Biochemist: The target is aspartate 1-decarboxylase.

Target sequence: MRLKRMLSGKLHRIRVTEAQVNYVGSVGIDEDFMDAAGIVMNQEVNIVNATNGERWITYAIPAPRGSKTMSLNGGGARKGVIGDILIVMVYDWTDESTIPRVVFFGEGNKVLKIGTTEVHGTIHPDLQES

Starting minibinder: HNKSLSAGELREALRRRIERRARQYRRALRSIRVFIKSAKEKGGEDSPETIEIARESYEELMREFEAFLREAERLLRQ

Here is the predicted structure of the unmutated complex.
Amino acid sequence: MRLKRMLSGKLHRIRVTEAQVNYVGSVGIDEDFMDAAGIVMNQEVNIVNATNGERWITYAIPAPRGSKTMSLNGGGARKGVIGDILIVMVYDWTDESTIPRVVFFGEGNKVLKIGTTEVHGTIHPDLQES
Amino acid sequence: HNKSLSAGELREALRRRIERRARQYRRALRSIRVFIKSAKEKGGEDSPETIEIARESYEELMREFEAFLREAERLLRQ
């Protein structure tokens, strides 16, 4: 049986709310958002900054529920600025396809949709009005 | 019917795959439910809209899960 790294959760277009170089290295994420995407404390996360093209790997720690926080801490604070749009991804090792939990964000990190399937060519919900 | 594996072995393998997929559906549904519960308890400024979006997402995923279970039963009957 062969295990593959399969997408299990994603925060799609979440906006940076803090960049704190003096905090311990990690990303701080509203724990409600973590729950919706199935991300647990200290889980490795893969991050793309869709605004500037930076990519890095770190771990997630919970921020207060309802805060809508997406904080770049320590070295990660050099990877973006407040307002930048990120894609945060987590993976499982598994021998079958996953049902990923994908949270779609709009302005102010308002949740626009929680889904499990992404279809090629689909435009992000907050951009579909244009 | 059977060419290289017994019908029992094939059915048991299918059953295990179905059970694993069902667990993935239940995990995804639980993630949404936990989110809804927390949003209700916090009561943020856009909480009612967020809760409704999450409820719609939950119902859609539940329908997908129910359809999966119906198809799984059909396959196990073959």

Structural biologist: No experiment stands behind these structures or binding outcomes; all are predictions.

Biochemist: Is a binder with R to N at position 20, K to Y at position 42 and E to Y at position 49 stronger or weaker than the starting design?

Structural biologist: Neither; it is predicted to be about on par, so the starting design stays. Binder position 20 loses its salt bridges to target D95 and E96, and position 49 its bridge to target K110. The new side chains still rest against target E96, R65 and K110, so packing may make up for the lost charge pairs.

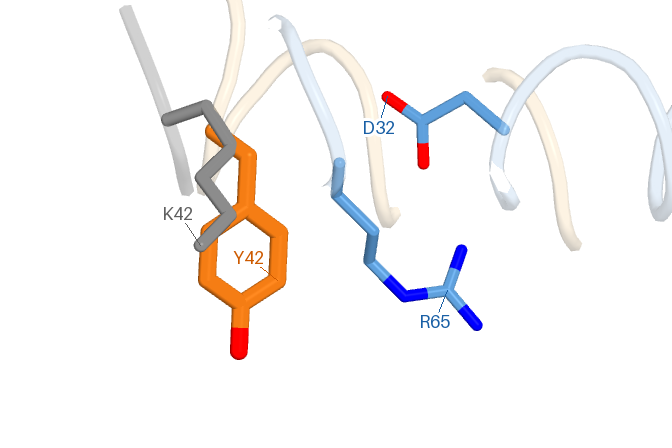
K to Y at position 42 near target D32 and R65, with the old side chain gray, the new one orange and target residues blue. Each close-up shows one of several predicted models, with close polar atoms joined by dashes; the text follows the consensus of the predictions, so the two can differ.

Biochemist: Can A to R at position 28 be regarded as beneficial for engaging the target?

Structural biologist: No, it is predicted to be detrimental, and alanine stays. Binder A28 lies against target R101, and the mutant cannot be placed reliably. A long, positive side chain probably crowds and repels that arginine.

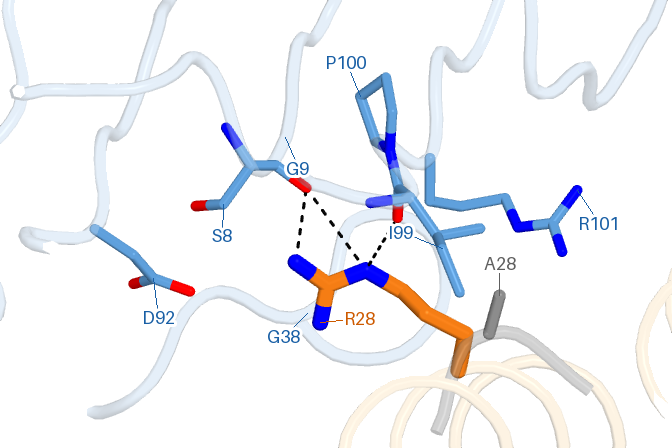
A to R at position 28, with target D92, I99 and R101.

Biochemist: Is A to D at position 28, with S to R at position 38, likely to harm binding?

Structural biologist: Yes, the predicted harm is large, and both are dropped. Binder A28 touches target R101 and binder S38 hydrogen-bonds to target D32, so both replacements look complementary in charge, yet no dependable complex emerges. Space may matter more than charge here, though either replacement could be responsible.

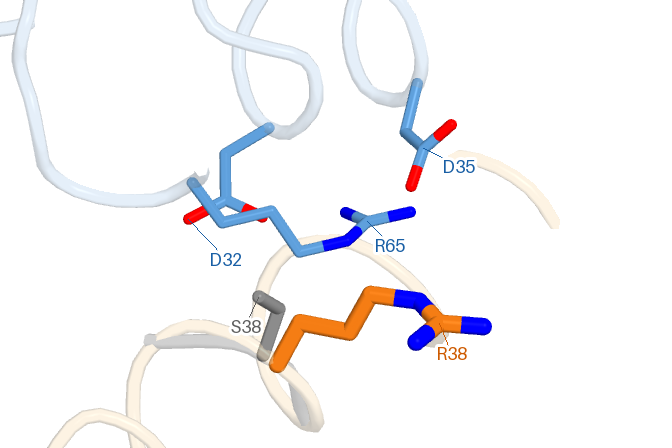
S to R at position 38, with target D32, D35 and R65.

Biochemist: Does N to L at position 2, with S to G at position 38, make a better binder?

Structural biologist: Yes, it is predicted to be better and becomes the best design so far. Binder position 2 has no lasting target contact either way. Binder G38 gives up the hydrogen bond to target D32 and only grazes it and R65, while binder R27 gains packing against target R101. Removing the side chain may let the first helix settle differently, but the two replacements' effects cannot be separated.

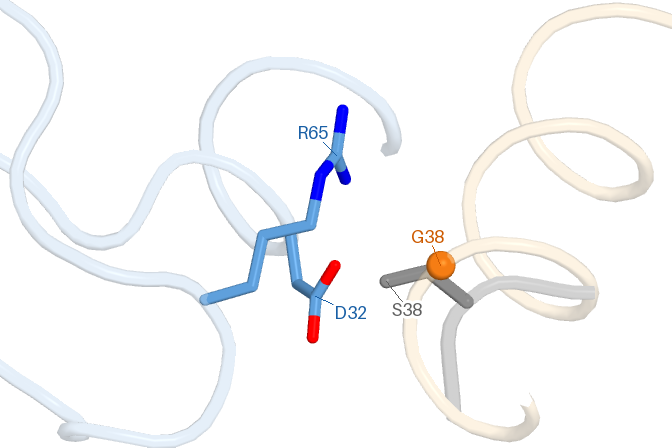
S to G at position 38, with target D32 and R65.

Biochemist: Does the mutant with I to V at position 32 and A to L at position 54 bind more tightly than that design?

Structural biologist: No; predicted binding is far weaker, and neither is kept. Binder I32 sits against target I114, which binder A54 just brushes. The mutant has no trustworthy placement; perhaps shortening one side chain and enlarging the other spoils the fit around that isoleucine.

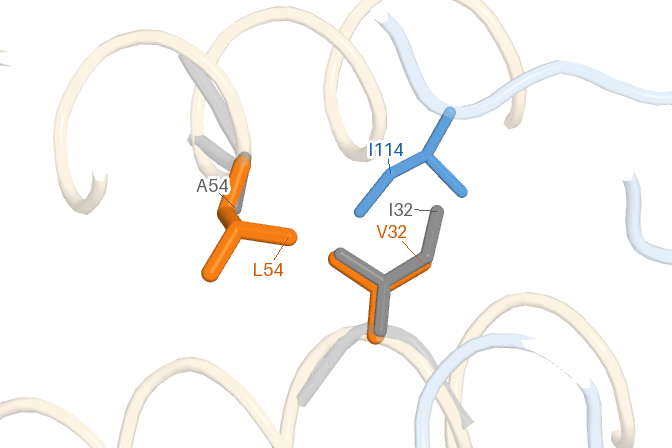
I to V at position 32 and A to L at position 54, overlaid on the earlier design's pose beside target I114.

Biochemist: Is the binder stronger or weaker with Y to L at position 25 and E to W at position 49?

Structural biologist: Much weaker in the prediction, so both are discarded. Binder Y25 covers target I99, and binder E49 forms a salt bridge with target K110. Losing that ring or adding tryptophan's bulk could hurt, but the mutant's arrangement is too uncertain to tell.

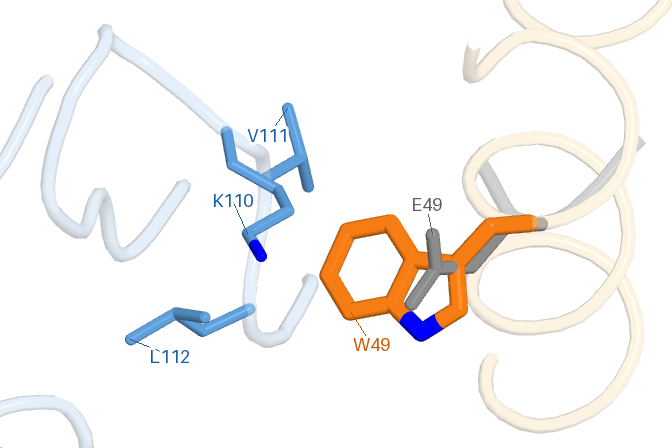
E to W at position 49, with target K110, V111 and L112.

Biochemist: Are R to K at position 20, I to V at position 32 and D to L at position 46 beneficial together?

Structural biologist: No, they are predicted to be very detrimental, and none is retained. Beforehand, binder R20 pairs with target E96, binder D46 pairs with target K68, and binder I32 meets target I114. The new contacts are unresolved, though leucine cannot form a salt bridge. Valine at position 32 now appears in two poor mutants, which is suggestive without isolating it.

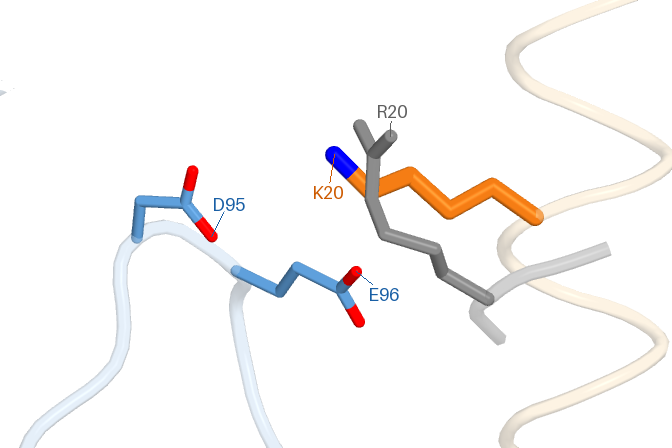
R to K at position 20, with target D95 and E96.

Biochemist: Are Y to E at position 25, I to F at position 32 and E to D at position 49 likely to be harmful?

Structural biologist: Yes, computed binding falls sharply, and all are dropped. The original side chains contact target I99, I114 and K110, respectively; the mutant finds no convincing position. Charge beside one isoleucine, a bulky ring beside the other and a shorter reach toward the lysine are all plausible costs.

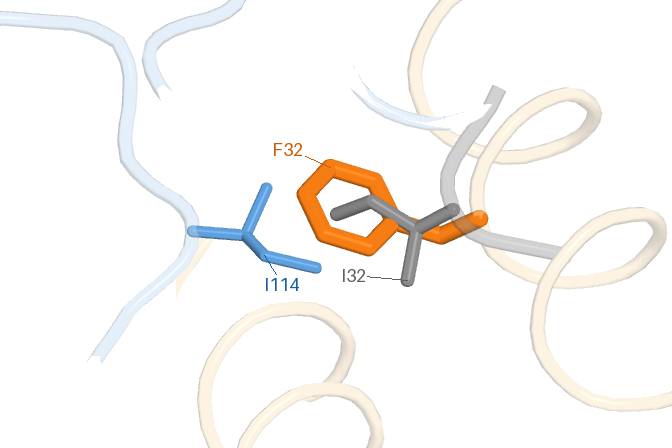
I to F at position 32, overlaid on the earlier design's pose beside target I114.

Biochemist: Do Q to T at position 24, A to F at position 54 and L to F at position 61 give a better binder?

Structural biologist: No, a far poorer one is predicted, and it is set aside. Binder Q24 hydrogen-bonds to the backbone of target S97 and I99, binder A54 grazes target I114, and binder L61 meets target T116. Threonine may be too short or the rings too large, but there is no reliable complex to inspect.

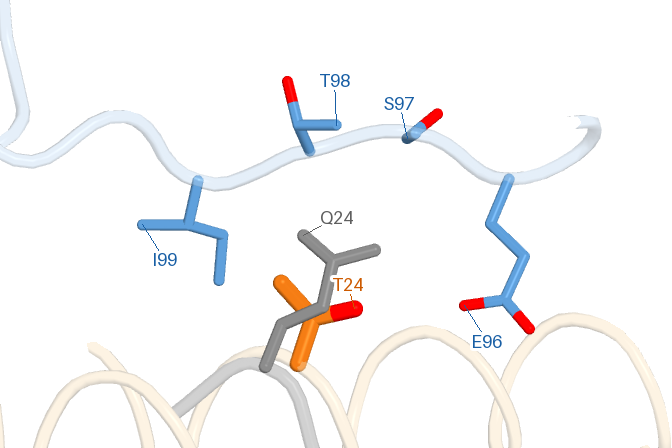
Q to T at position 24, with target E96, S97, T98 and I99.

Biochemist: Is binding tighter with A to L at position 28, E to K at position 52 and I to V at position 53?

Structural biologist: No; it is modelled as far weaker, so the best design so far stands. There, binder A28 touches target R101, binder I53 touches target L112, and binder E52 has no regular target partner. The mutant's contacts are uncertain. Three different larger residues at position 28 now accompany losses, suggesting little room there.

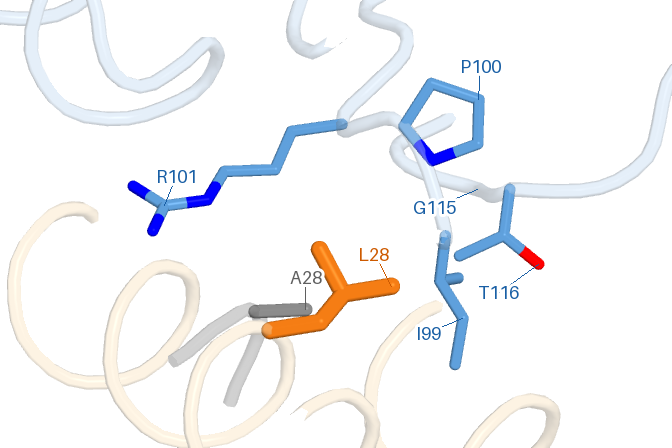
A to L at position 28, with target I99, P100 and R101.

Biochemist: Is the mutant with Y to F at position 25 and S to V at position 57 stronger or weaker?

Structural biologist: Far weaker, by prediction, and it is not kept. Both replacements remove a hydroxyl. Binder S57 hydrogen-bonds to the backbone of target I114, which valine's side chain cannot do, while phenylalanine preserves the ring that meets target I99. That casts suspicion on position 57, but with two replacements and no credible bound structure, it remains an inference.

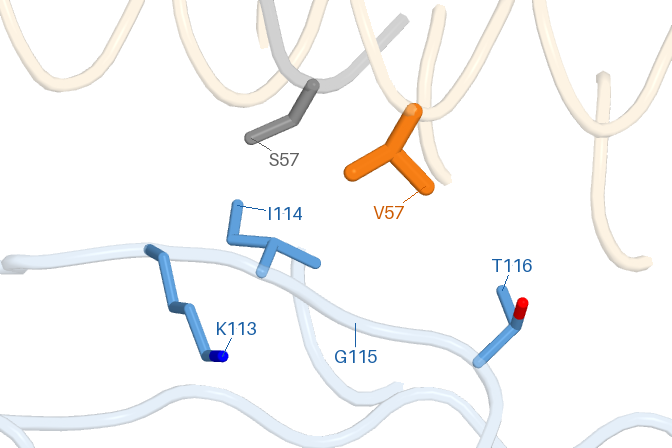
S to V at position 57, with target K113, I114, G115 and T116.

Biochemist: Can A to V at position 39 be regarded as beneficial?

Structural biologist: Yes, it is predicted to be beneficial and joins the best design so far. Both alanine and valine only skim target D32, so the contacts do not explain the gain.

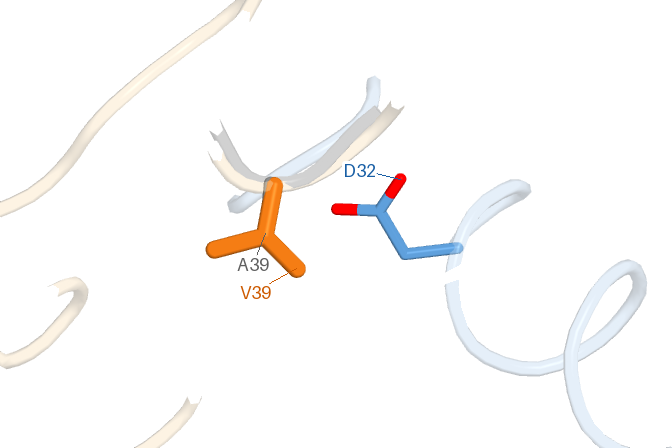
A to V at position 39, with target D32.

Biochemist: Is R to Y at position 21, with F to H at position 35, likely to be harmful?

Structural biologist: Yes, weaker binding is expected, and neither carries forward. Binder Y21 touches target S97 and I99 but lacks arginine's hydrogen bonds to the backbone of target S97 and T98. Binder H35 gains a hydrogen bond to the backbone of target D32 and contact with target D35, but loses target V111. The new contacts apparently do not repay those surrendered.

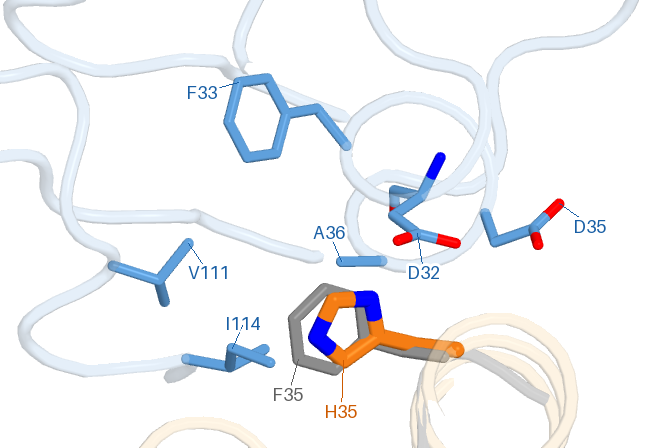
F to H at position 35, with target D32, D35, A36, V111 and I114.

Biochemist: Do H to S at position 1, K to A at position 42 and I to V at position 53 make a better binder?

Structural biologist: Yes, it is computed to be better and becomes the best design so far. Binder position 1 has no persistent contact before or after. Binder A42 still meets target R65, possibly with less charge repulsion than lysine, and binder V53 touches target V111 in addition to L112. The combination gains even though binder E49 loses its salt bridge to target K110.

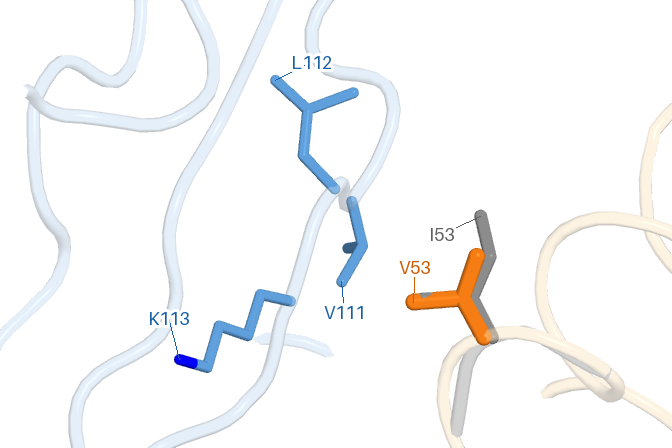
I to V at position 53, with target V111, L112 and K113.

Biochemist: Does the mutant with G to K at position 44 and S to A at position 47 bind more tightly?

Structural biologist: Yes, tighter binding is predicted, and both carry forward. In the binder's loop, K44 reaches target G66, where glycine has no stable contact. Position 47, in the second helix, has no consistent target partner either way, though alanine may steady the helix. Binder E60 also gains a salt bridge to target K113. Neither replacement can be credited alone.

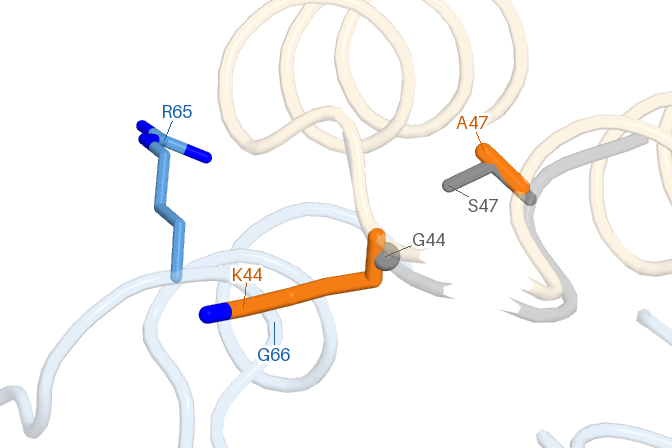
G to K at position 44 and S to A at position 47, with target R65 and G66.

Biochemist: Is the binder stronger or weaker with V to A at position 34?

Structural biologist: Neither; predicted binding is about level, so valine stays. Either residue rests on target D35. Binder S31 gains packing against target R101, and binder V39 a backbone hydrogen bond to target D32, without a clear net benefit.

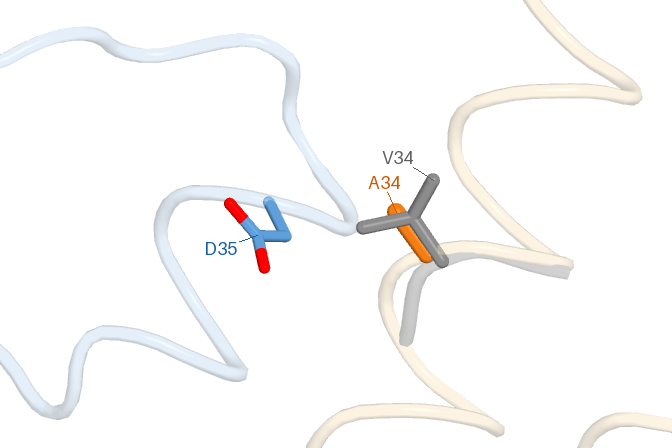
V to A at position 34, with target D35.

Biochemist: Which design is best overall?

Structural biologist: The one carrying S1, L2, G38, V39, A42, K44, A47 and V53, predicted to bind far better than the start, with a confidently modelled interface.

Its sequence: SLKSLSAGELREALRRRIERRARQYRRALRSIRVFIKGVKEAGKEDAPETIEVARESYEELMREFEAFLREAERLLRQ

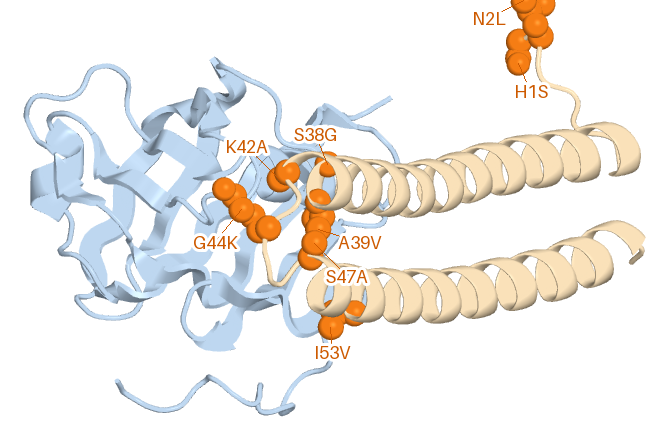
The whole final complex, with the target pale blue, the binder pale orange and side chains that differ from the start as orange spheres.

Biochemist: What does this target want from a binder?

Structural biologist: The predictions favor closely fitted hydrophobic contacts: binder Y25 on target I99, binder I32 and F35 around target I114, and binder V53 on target V111 and L112. They also favor keeping side chains that can hydrogen-bond to the target's backbone, notably binder Q24 and S57. Most of this evidence comes from combined replacements.

Around that core, binder R20, R27, D46, E49 and E60 pair with target D95/E96, D92, K68, K110 and K113, respectively, although the charges at positions 20 and 49 appear negotiable.

Small residues are favored at binder position 28 and, less certainly, at 38, 42 and 54. Valine is preferred to alanine at 39, either serves at 34, and lysine at 44 accompanies a gain. The predictions discourage enlarging position 28, and disfavor combinations that reshape the packing around target I99 and I114 or remove hydrogen bonds to the neighboring backbone.